Fitting a nanobody to an ester cyclase

How does a binder grip a surface that is part greasy, part charged and part bare backbone? This site on an ester cyclase from Actinomycetes combines hydrophobic side chains, acidic groups and a glycine-containing loop, each calling for different chemistry. All structures and binding outcomes here are computer predictions, not measurements.

The target: MKQPNGVAQIGEFRRAVPDYDVVHEDFVVGEDRVAVRNTVSGTHQGAFLGFEPTGRRITMRTLDIHQVRDGRIVATWHLEDYGGLLAQLSAPAGAAVPGAWA

The starting nanobody: QVQLQESGGGLVQAGSSLRLACAATGSGFSIVLAGWYRQAPGKQRGMVAIILSNGRPFYADSVKGRFTISRDNAKNTVYLQMNSLKPEDTATYYCHALAQFRDEYGLYEDFYWGQGTQVTVSS

Folding the sequences together gives this model.
């Protein structure tokens, strides 16, 4: 199944973080659903959400829960940790900021 | 589709207050995050404030303590209370929001911009 993200978000993010990568950290499989815990990461090389590029590595944590029936996804719950991302973008250079899973 | 409509701009004296509102209209959406950005002539558009769906705010250093962002999820409206206005706050203020849609095929997100509202602060 193709799940398109908003064109403006994807384009803006990819331009700002051209080397982005997604790591699927965890899969939890239940009777009728799969939960996926992800880390999106890359180098902040362009302006994003009004923040000028910092050159630092940044991460965004995401979660998905897919409900599956007969091999098909019938519902999806999706969460993006913009709070963690904004904390990274607004932090002073060299400051340690939370962006990792607990 | 979502449409964003700003209101509340105007011409005021330094030290005054204004309250901007950004009303989001459409069907089948929720706002993941929203914010206010501003652009003065000859300058790049810069972040003023961002608010997450849970109400957590982020502010540019230049407005901390003077501006307050808030949201009313029932009305799909985001507010910017601007106190102690200065001439350097003069700009066109734009609403920007990430809206999430759900349909029979899944979940989609897209960013939307408003048309802008002018704020002019005279000395």
């Amino acid at each position: 199944m193709k799940q398109p993200n908003g064109v403006a978000q994807i384009g803006e993010f990819r331009r700002a973080v051209p080397d982005y990568d997604v790591v699927h950290e965890d899969f939890v499989v239940g009777e009728d659903r799969v939960a996926v815990r992800n880390t999106v990461s890359g180098t902040h090389q362009g302006a994003f959400l009004g923040f000028e590029p910092t050159g630092r590595r940044i991460t965004m944590r995401t979660l998905d829960i897919h409900q599956v029936r007969d091999g098909r996804i019938v519902a999806t719950w999706h969460l993006e940790d913009y709070g963690g991302l904004l904390a990274q973008l607004s932090a002073p250079a060299g400051a340690a900021v939370p962006g990792a899973w607990a | 589709q979502v449409q964003l409509q700003e209101s509340g701009g105007g011409l005021v004296q330094a030290g005054s207050s204004l309250r901007l509102a950004c009303a989001a209209t459409g069907s089948g959406f929720s706002i993941v995050l929203a914010g206010w950005y501003r652009q003065a002539p000859g300058k790049q558009r810069g972040m003023v404030a961002i608010i997450l769906s849970n109400g957590r705010p982020f502010y540019a250093d230049s407005v901390k303590g003077r501006f307050t962002i808030s949201r009313d999820n029932a009305k799909n409206t985001v507010y910017l209370q601007m106190n102690s206005l200065k001439p350097e706050d003069t700009a066109t203020y734009y609403c920007h929001a990430l809206a999430q849609f759900r349909d029979e095929y899944g979940l989609y997100e897209d960013f939307y911009w408003g048309q802008g509202t002018q704020v002019t602060v005279s000395s």

Numbering runs sequentially along each chain, without an antibody scheme. Each step adds mutations to the parent sequence, the best nanobody so far, and is compared with it.

What does F58Y+E109K do?

Prediction: Binding is much weaker. In the parent, Phe58 rests on target Gly83 and Leu86, while Glu109 sits near the like-charged target Glu80. Lysine might seem a natural remedy, but this variant has no reliable pose to inspect.

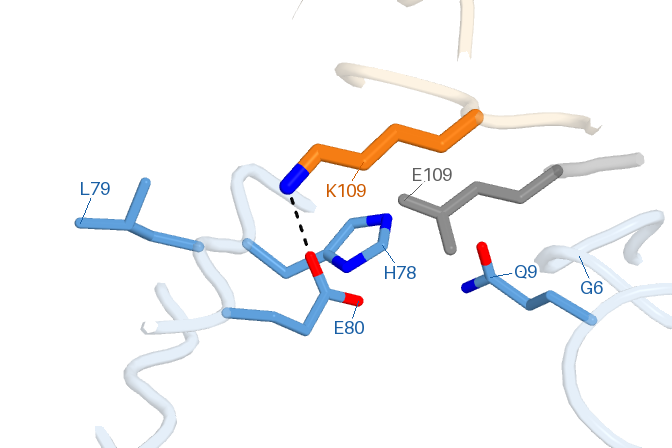
E109K near target His78 and Glu80, with the old side chain gray, the new one orange and target residues blue. Each close-up shows one of several predicted models, with close polar atoms joined by dashes; the text follows the consensus of the predictions, so the two can differ.

How does L98W+D110R fare?

Prediction: Computed binding goes down sharply, with no clear placement. The binder's Leu98 packs against target Tyr82, and its Asp110 has no steady partner. Tryptophan may be too bulky, though arginine could also be responsible.

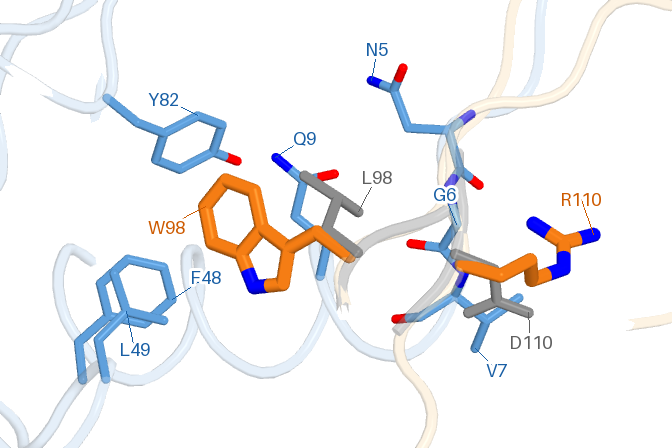
L98W+D110R overlaid on the parent's pose, near target Gln9, Leu49 and Tyr82.

What about R56D+E109I?

Prediction: The pair is expected to reduce affinity greatly. The binder's Arg56 only grazes target Gly83, and isoleucine removes the charge facing target Glu80. Those contacts do not explain why the pose becomes uncertain.

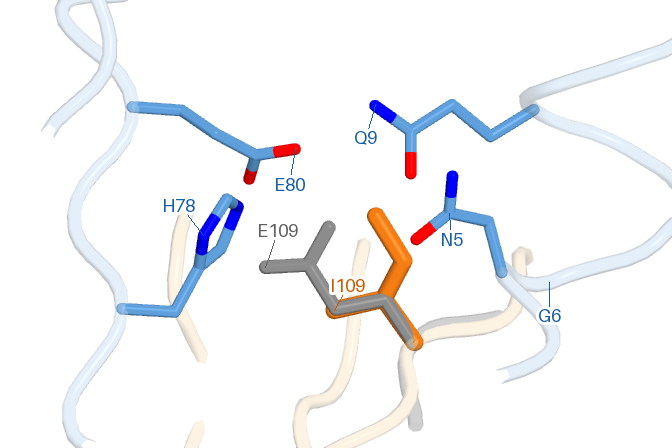
E109I overlaid on the parent's pose, near target Gln9, His78 and Glu80.

What follows from D110T+F111Y?

Prediction: The variant is predicted to bind far worse and has no dependable pose. Threonine replaces an unengaged aspartate, while tyrosine adds a hydroxyl to the ring lying on target Leu49, perhaps an awkward place for a polar group.

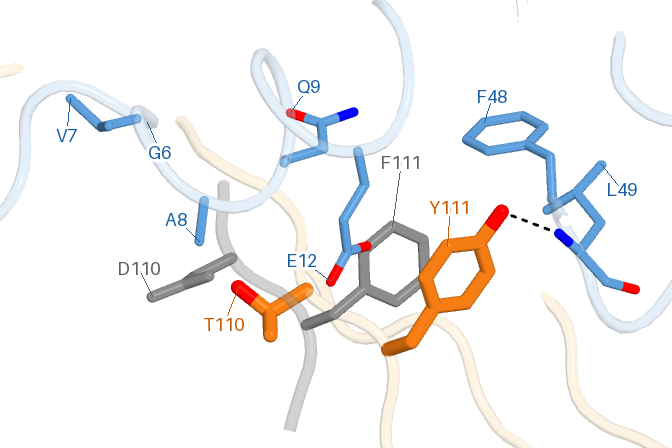
D110T+F111Y near target Val7, Phe48 and Leu49.

And E109Y+D110Y?

Prediction: Computed binding stays about level. Replacing the acid near target Glu80, Tyr109 packs on target Gln9 and His78 and forms a backbone hydrogen bond with Gln9. Tyr110 newly covers target Gln3, Gly6, Val7 and Ala8. The pose shifts, but the extra contacts bring no clear advantage, so the starting sequence remains the parent.

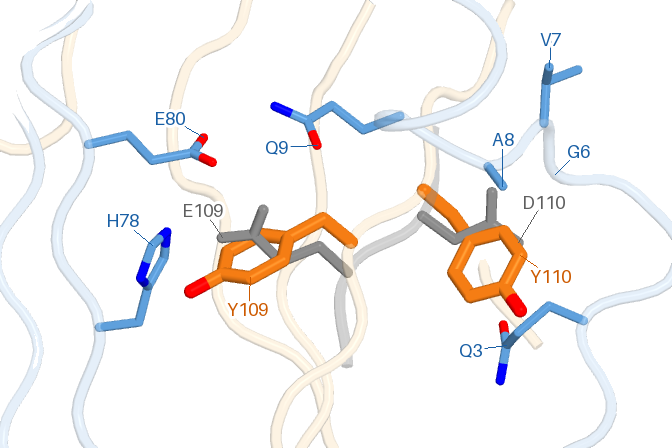
E109Y+D110Y near target Gly6, Val7, Ala8, Gln9 and His78.

What happens with L52I+L107I?

Prediction: Binding is far weaker, without a settled pose. The original leucines meet target Tyr82 and His78, respectively. Isoleucine is equally greasy but branches closer to the backbone, so shape may matter at one or both positions.

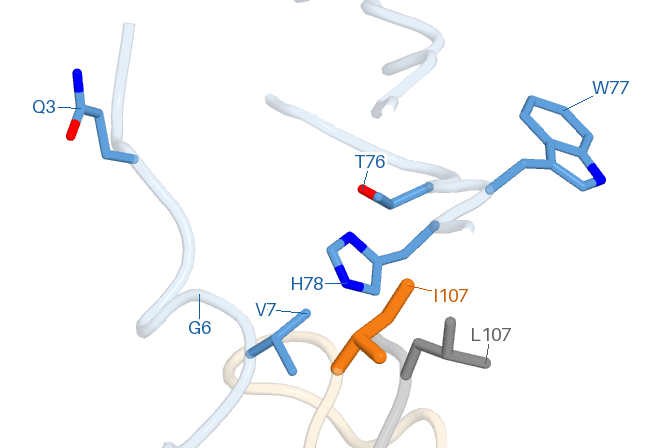
L107I near target Thr76, Trp77 and His78.

Where does I50L+L98R lead?

Prediction: Computed binding goes down steeply, and the placement is unresolved. The parent's Ile50 contacts target Leu86, and its Leu98 contacts target Tyr82. Putting a charge into this hydrophobic packing is plausibly costly, although the reshaped position 50 may contribute.

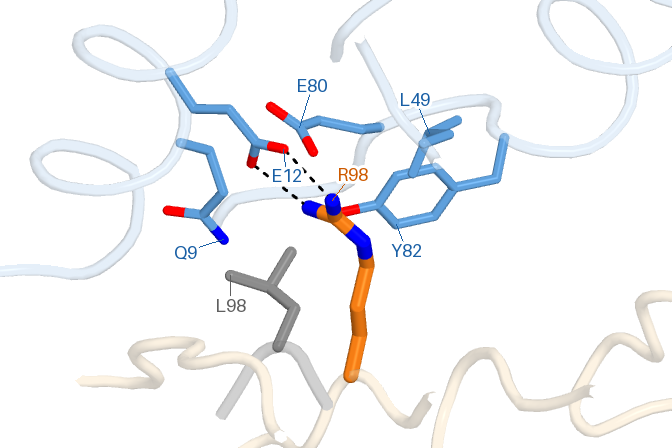
L98R near target Glu12, Glu80 and Tyr82.

What is the effect of L52T+D103R?

Prediction: Binding is stronger, and this becomes the parent sequence. Where Leu52 packed on target Tyr82, the smaller threonine only brushes Tyr82, Gly83 and Leu86. Binder position 103 has no steady contact before or after. Elsewhere, binder Leu33 reaches target Leu49, and binder Leu107 gains backbone hydrogen bonds with target Gly6 and Ala8. The benefit may therefore be indirect, and neither mutation can claim it alone.

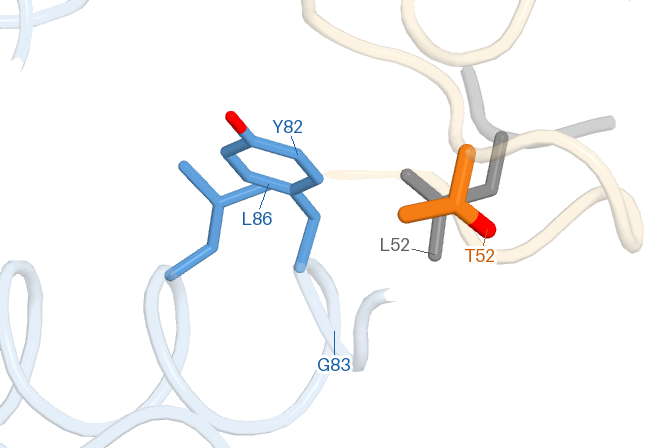
L52T beside target Tyr82, Gly83 and Leu86.

How does L107I+F111L compare?

Prediction: The variant is predicted to bind much worse, with no trustworthy pose. Both changes disturb engaged CDR3 residues: Leu107 holds target Gly6, Ala8 and His78, while Phe111 spans target Ile10, Glu12, Phe48 and Leu49. The replacements may fit these surfaces poorly.

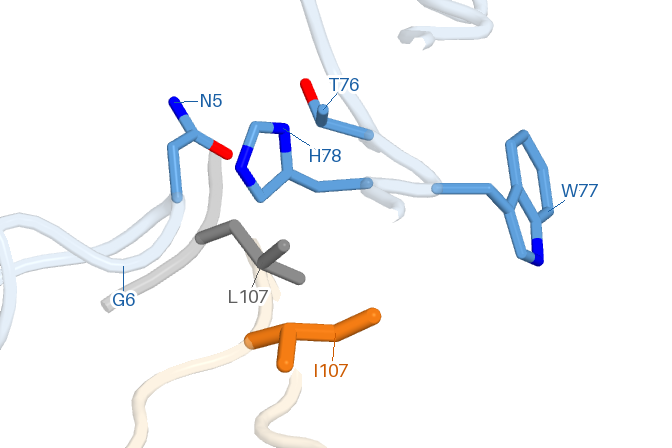
L107I near target Gly6, Thr76 and His78.

What comes of L33Y+E104Y?

Prediction: A large reduction in affinity is expected, and no convincing pose emerges. The binder's Leu33 touches target Leu49 and Tyr82, where a ring might crowd the interface. Its Glu104 only skims target Ile73 and Val74.

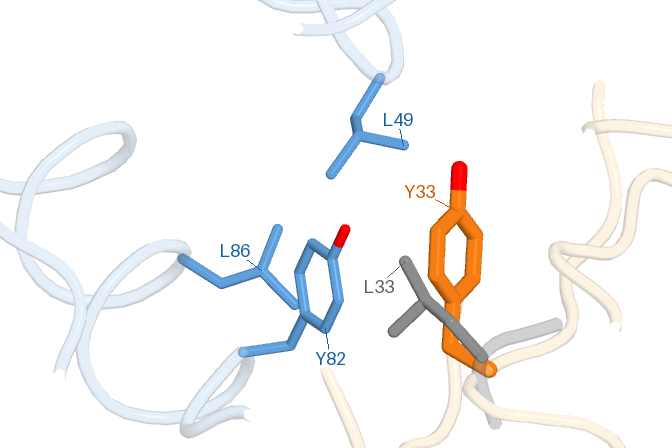
L33Y overlaid on the parent's pose, near target Leu49, Tyr82 and Leu86.

What does L107F+F111N do?

Prediction: Computed binding goes up, and both mutations are carried forward. Phe107 keeps the contact with target His78 but lacks the leucine's backbone bonds. Asn111 gives up the old ring's packing, and as the pose shifts, binder Leu98, Arg102 and Tyr108 lose contacts too. An aromatic ring may suit the histidine, but the contacts do not account for the gain.

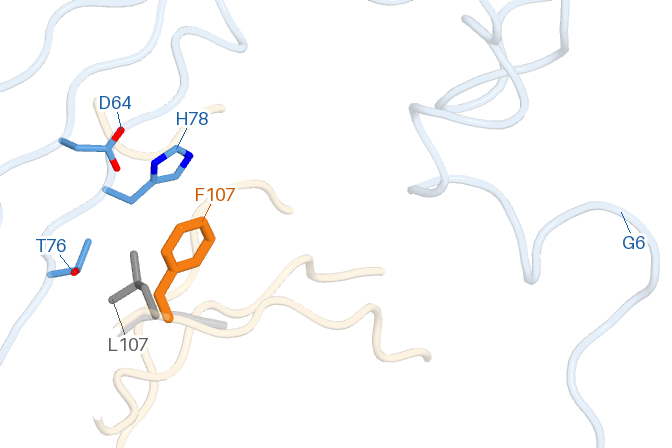
L107F near target Asp64, Thr76 and His78.

And what of D110Y+N111F?

Prediction: The pair is expected to enhance affinity, giving a new parent sequence. Neither old residue had a steady partner. Tyr110 now lies across target Gly6, Val7 and Ala8. The restored Phe111 packs on target Gln9, Glu12, Phe48 and Leu49, and its backbone hydrogen-bonds to target Val7.

Nearby, binder Glu109 forms a backbone bond with target Gln9, and binder Tyr112 meets target Asn5 and Gly6. CDR3 thus runs alongside the target's N-terminal segment. Backbone pairing plus broad rings probably suits this stretch, where small side chains leave the main chain accessible.

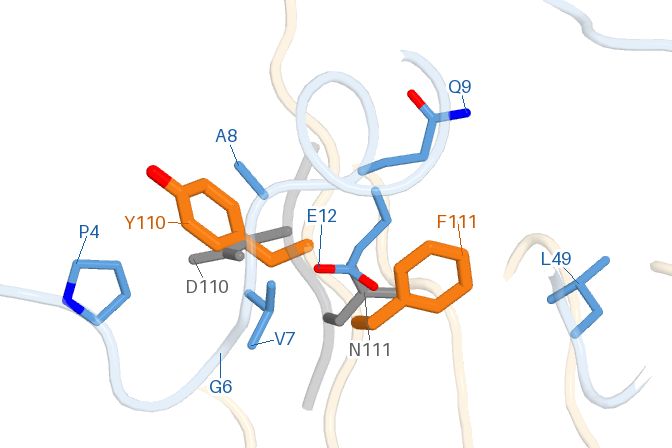
D110Y+N111F near target Gly6, Val7, Ala8, Gln9 and Leu49.

How does H96I+F107L fare?

Prediction: Binding is much weaker, with the pose in doubt. The binder's His96 has only glancing contact with target Leu49, whereas Phe107 covers target Thr76 and His78. Losing the ring may hurt, but earlier parents docked with Leu107, so H96I is also suspect.

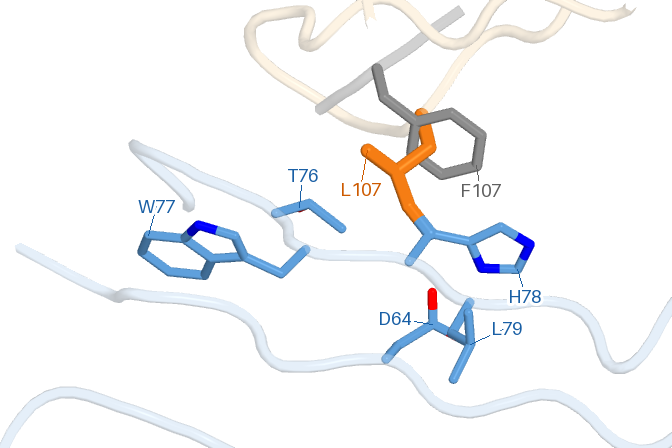
F107L near target Thr76, Trp77 and His78.

What about L33F+L98V?

Prediction: Computed binding goes down heavily, leaving no credible pose. Both binder leucines flank target Tyr82, with Leu33 also touching target Leu49 and Leu98 touching target Gln9. Enlarging one and shortening the other may spoil a close fit.

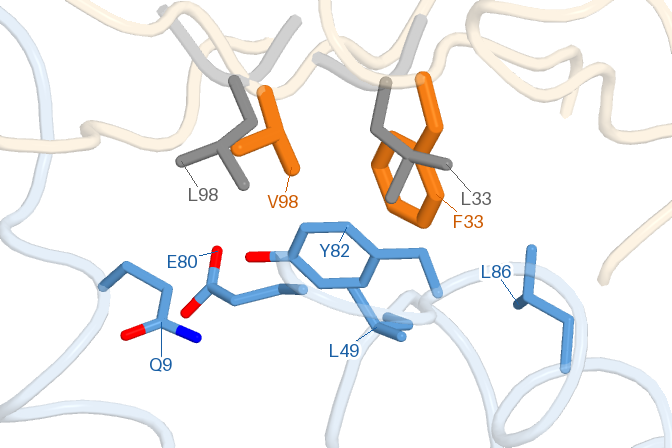
L33F+L98V near target Gln9, Leu49 and Tyr82.

What happens with L98Y+F111Y?

Prediction: The variant is predicted to bind far worse. Tyr98 keeps the leucine's partners, reaches target Leu49 and hydrogen-bonds to target Glu12. Tyr111 retains the backbone bond but leaves target Phe48 and Leu49 for Val7 and Ala8. The new polar contact may not repay that lost hydrophobic packing.

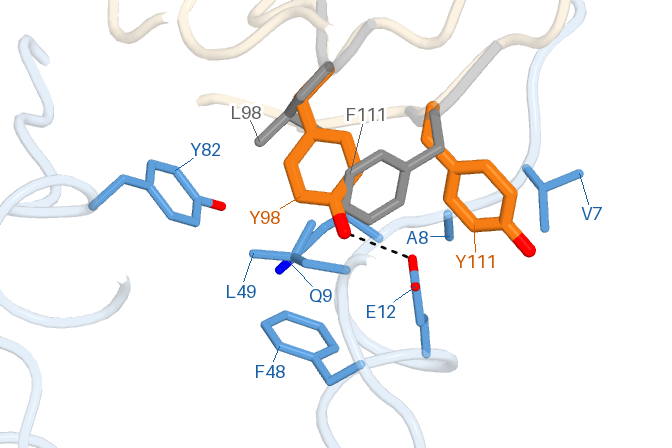
L98Y+F111Y near target Glu12, Phe48, Leu49 and Tyr82.

What does V32A+F111L do?

Prediction: Binding is far weaker. Ala32 scarcely reaches target Tyr82, which valine packed against. Leu111 keeps its backbone bond but, of the ring's packing partners, retains only target Glu12. Binder Glu104 gains a backbone bond to target Ala75, while binder Gln100 loses its bond to target His78 and Phe107 leaves target Thr76. The smaller side chains seem to underfill the interface.

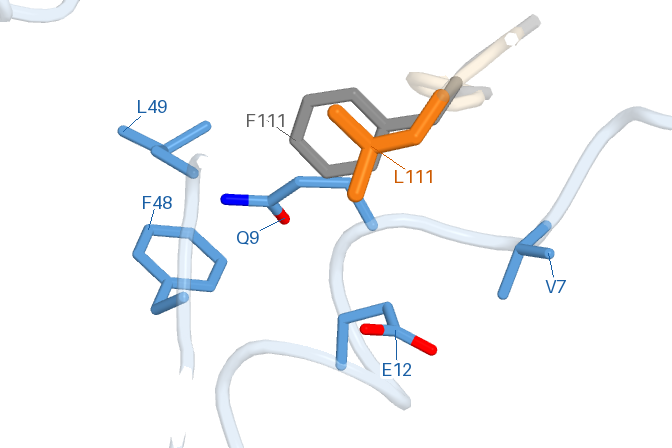
F111L near target Glu12, Phe48 and Leu49.

The best design overall carries L52T+D103R+L107F+D110Y, with Phe111 restored. Its modelled interface is confident, and its predicted binding is far stronger than the start's.

The final sequence: QVQLQESGGGLVQAGSSLRLACAATGSGFSIVLAGWYRQAPGKQRGMVAIITSNGRPFYADSVKGRFTISRDNAKNTVYLQMNSLKPEDTATYYCHALAQFRREYGFYEYFYWGQGTQVTVSS

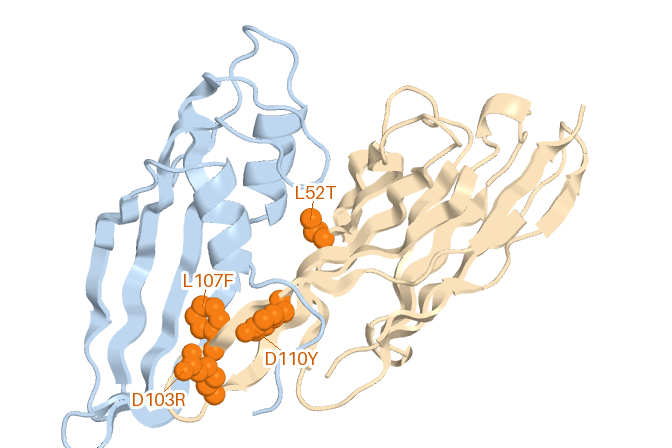
The final complex, with the target pale blue, the binder pale orange and side chains that differ from the start as orange spheres.

What does this target want? The predictions favor aliphatic side chains around target Tyr82, supplied by binder Val32, Leu33 and Leu98. Binder Ile50 and Phe58 cover target Leu86, while framework Tyr37 and Met47 hold the target loop at Leu49 and Phe51. In CDR3, they favor Phe107 over target Thr76 and His78, Tyr110 along target Gly6 to Ala8, and Phe111 against target Phe48 and Leu49, supported by backbone bonds from binder positions 109 and 111.

They argue against rings at binder position 33, replacing Leu98, isoleucine at 107, and tyrosine or leucine at 111, although asparagine there is tolerated alongside Phe107. No variant that removes the like charge at binder Glu109 comes out ahead. Since every step changes a pair of residues, these preferences are inferences about combinations, and none is established for a single mutation.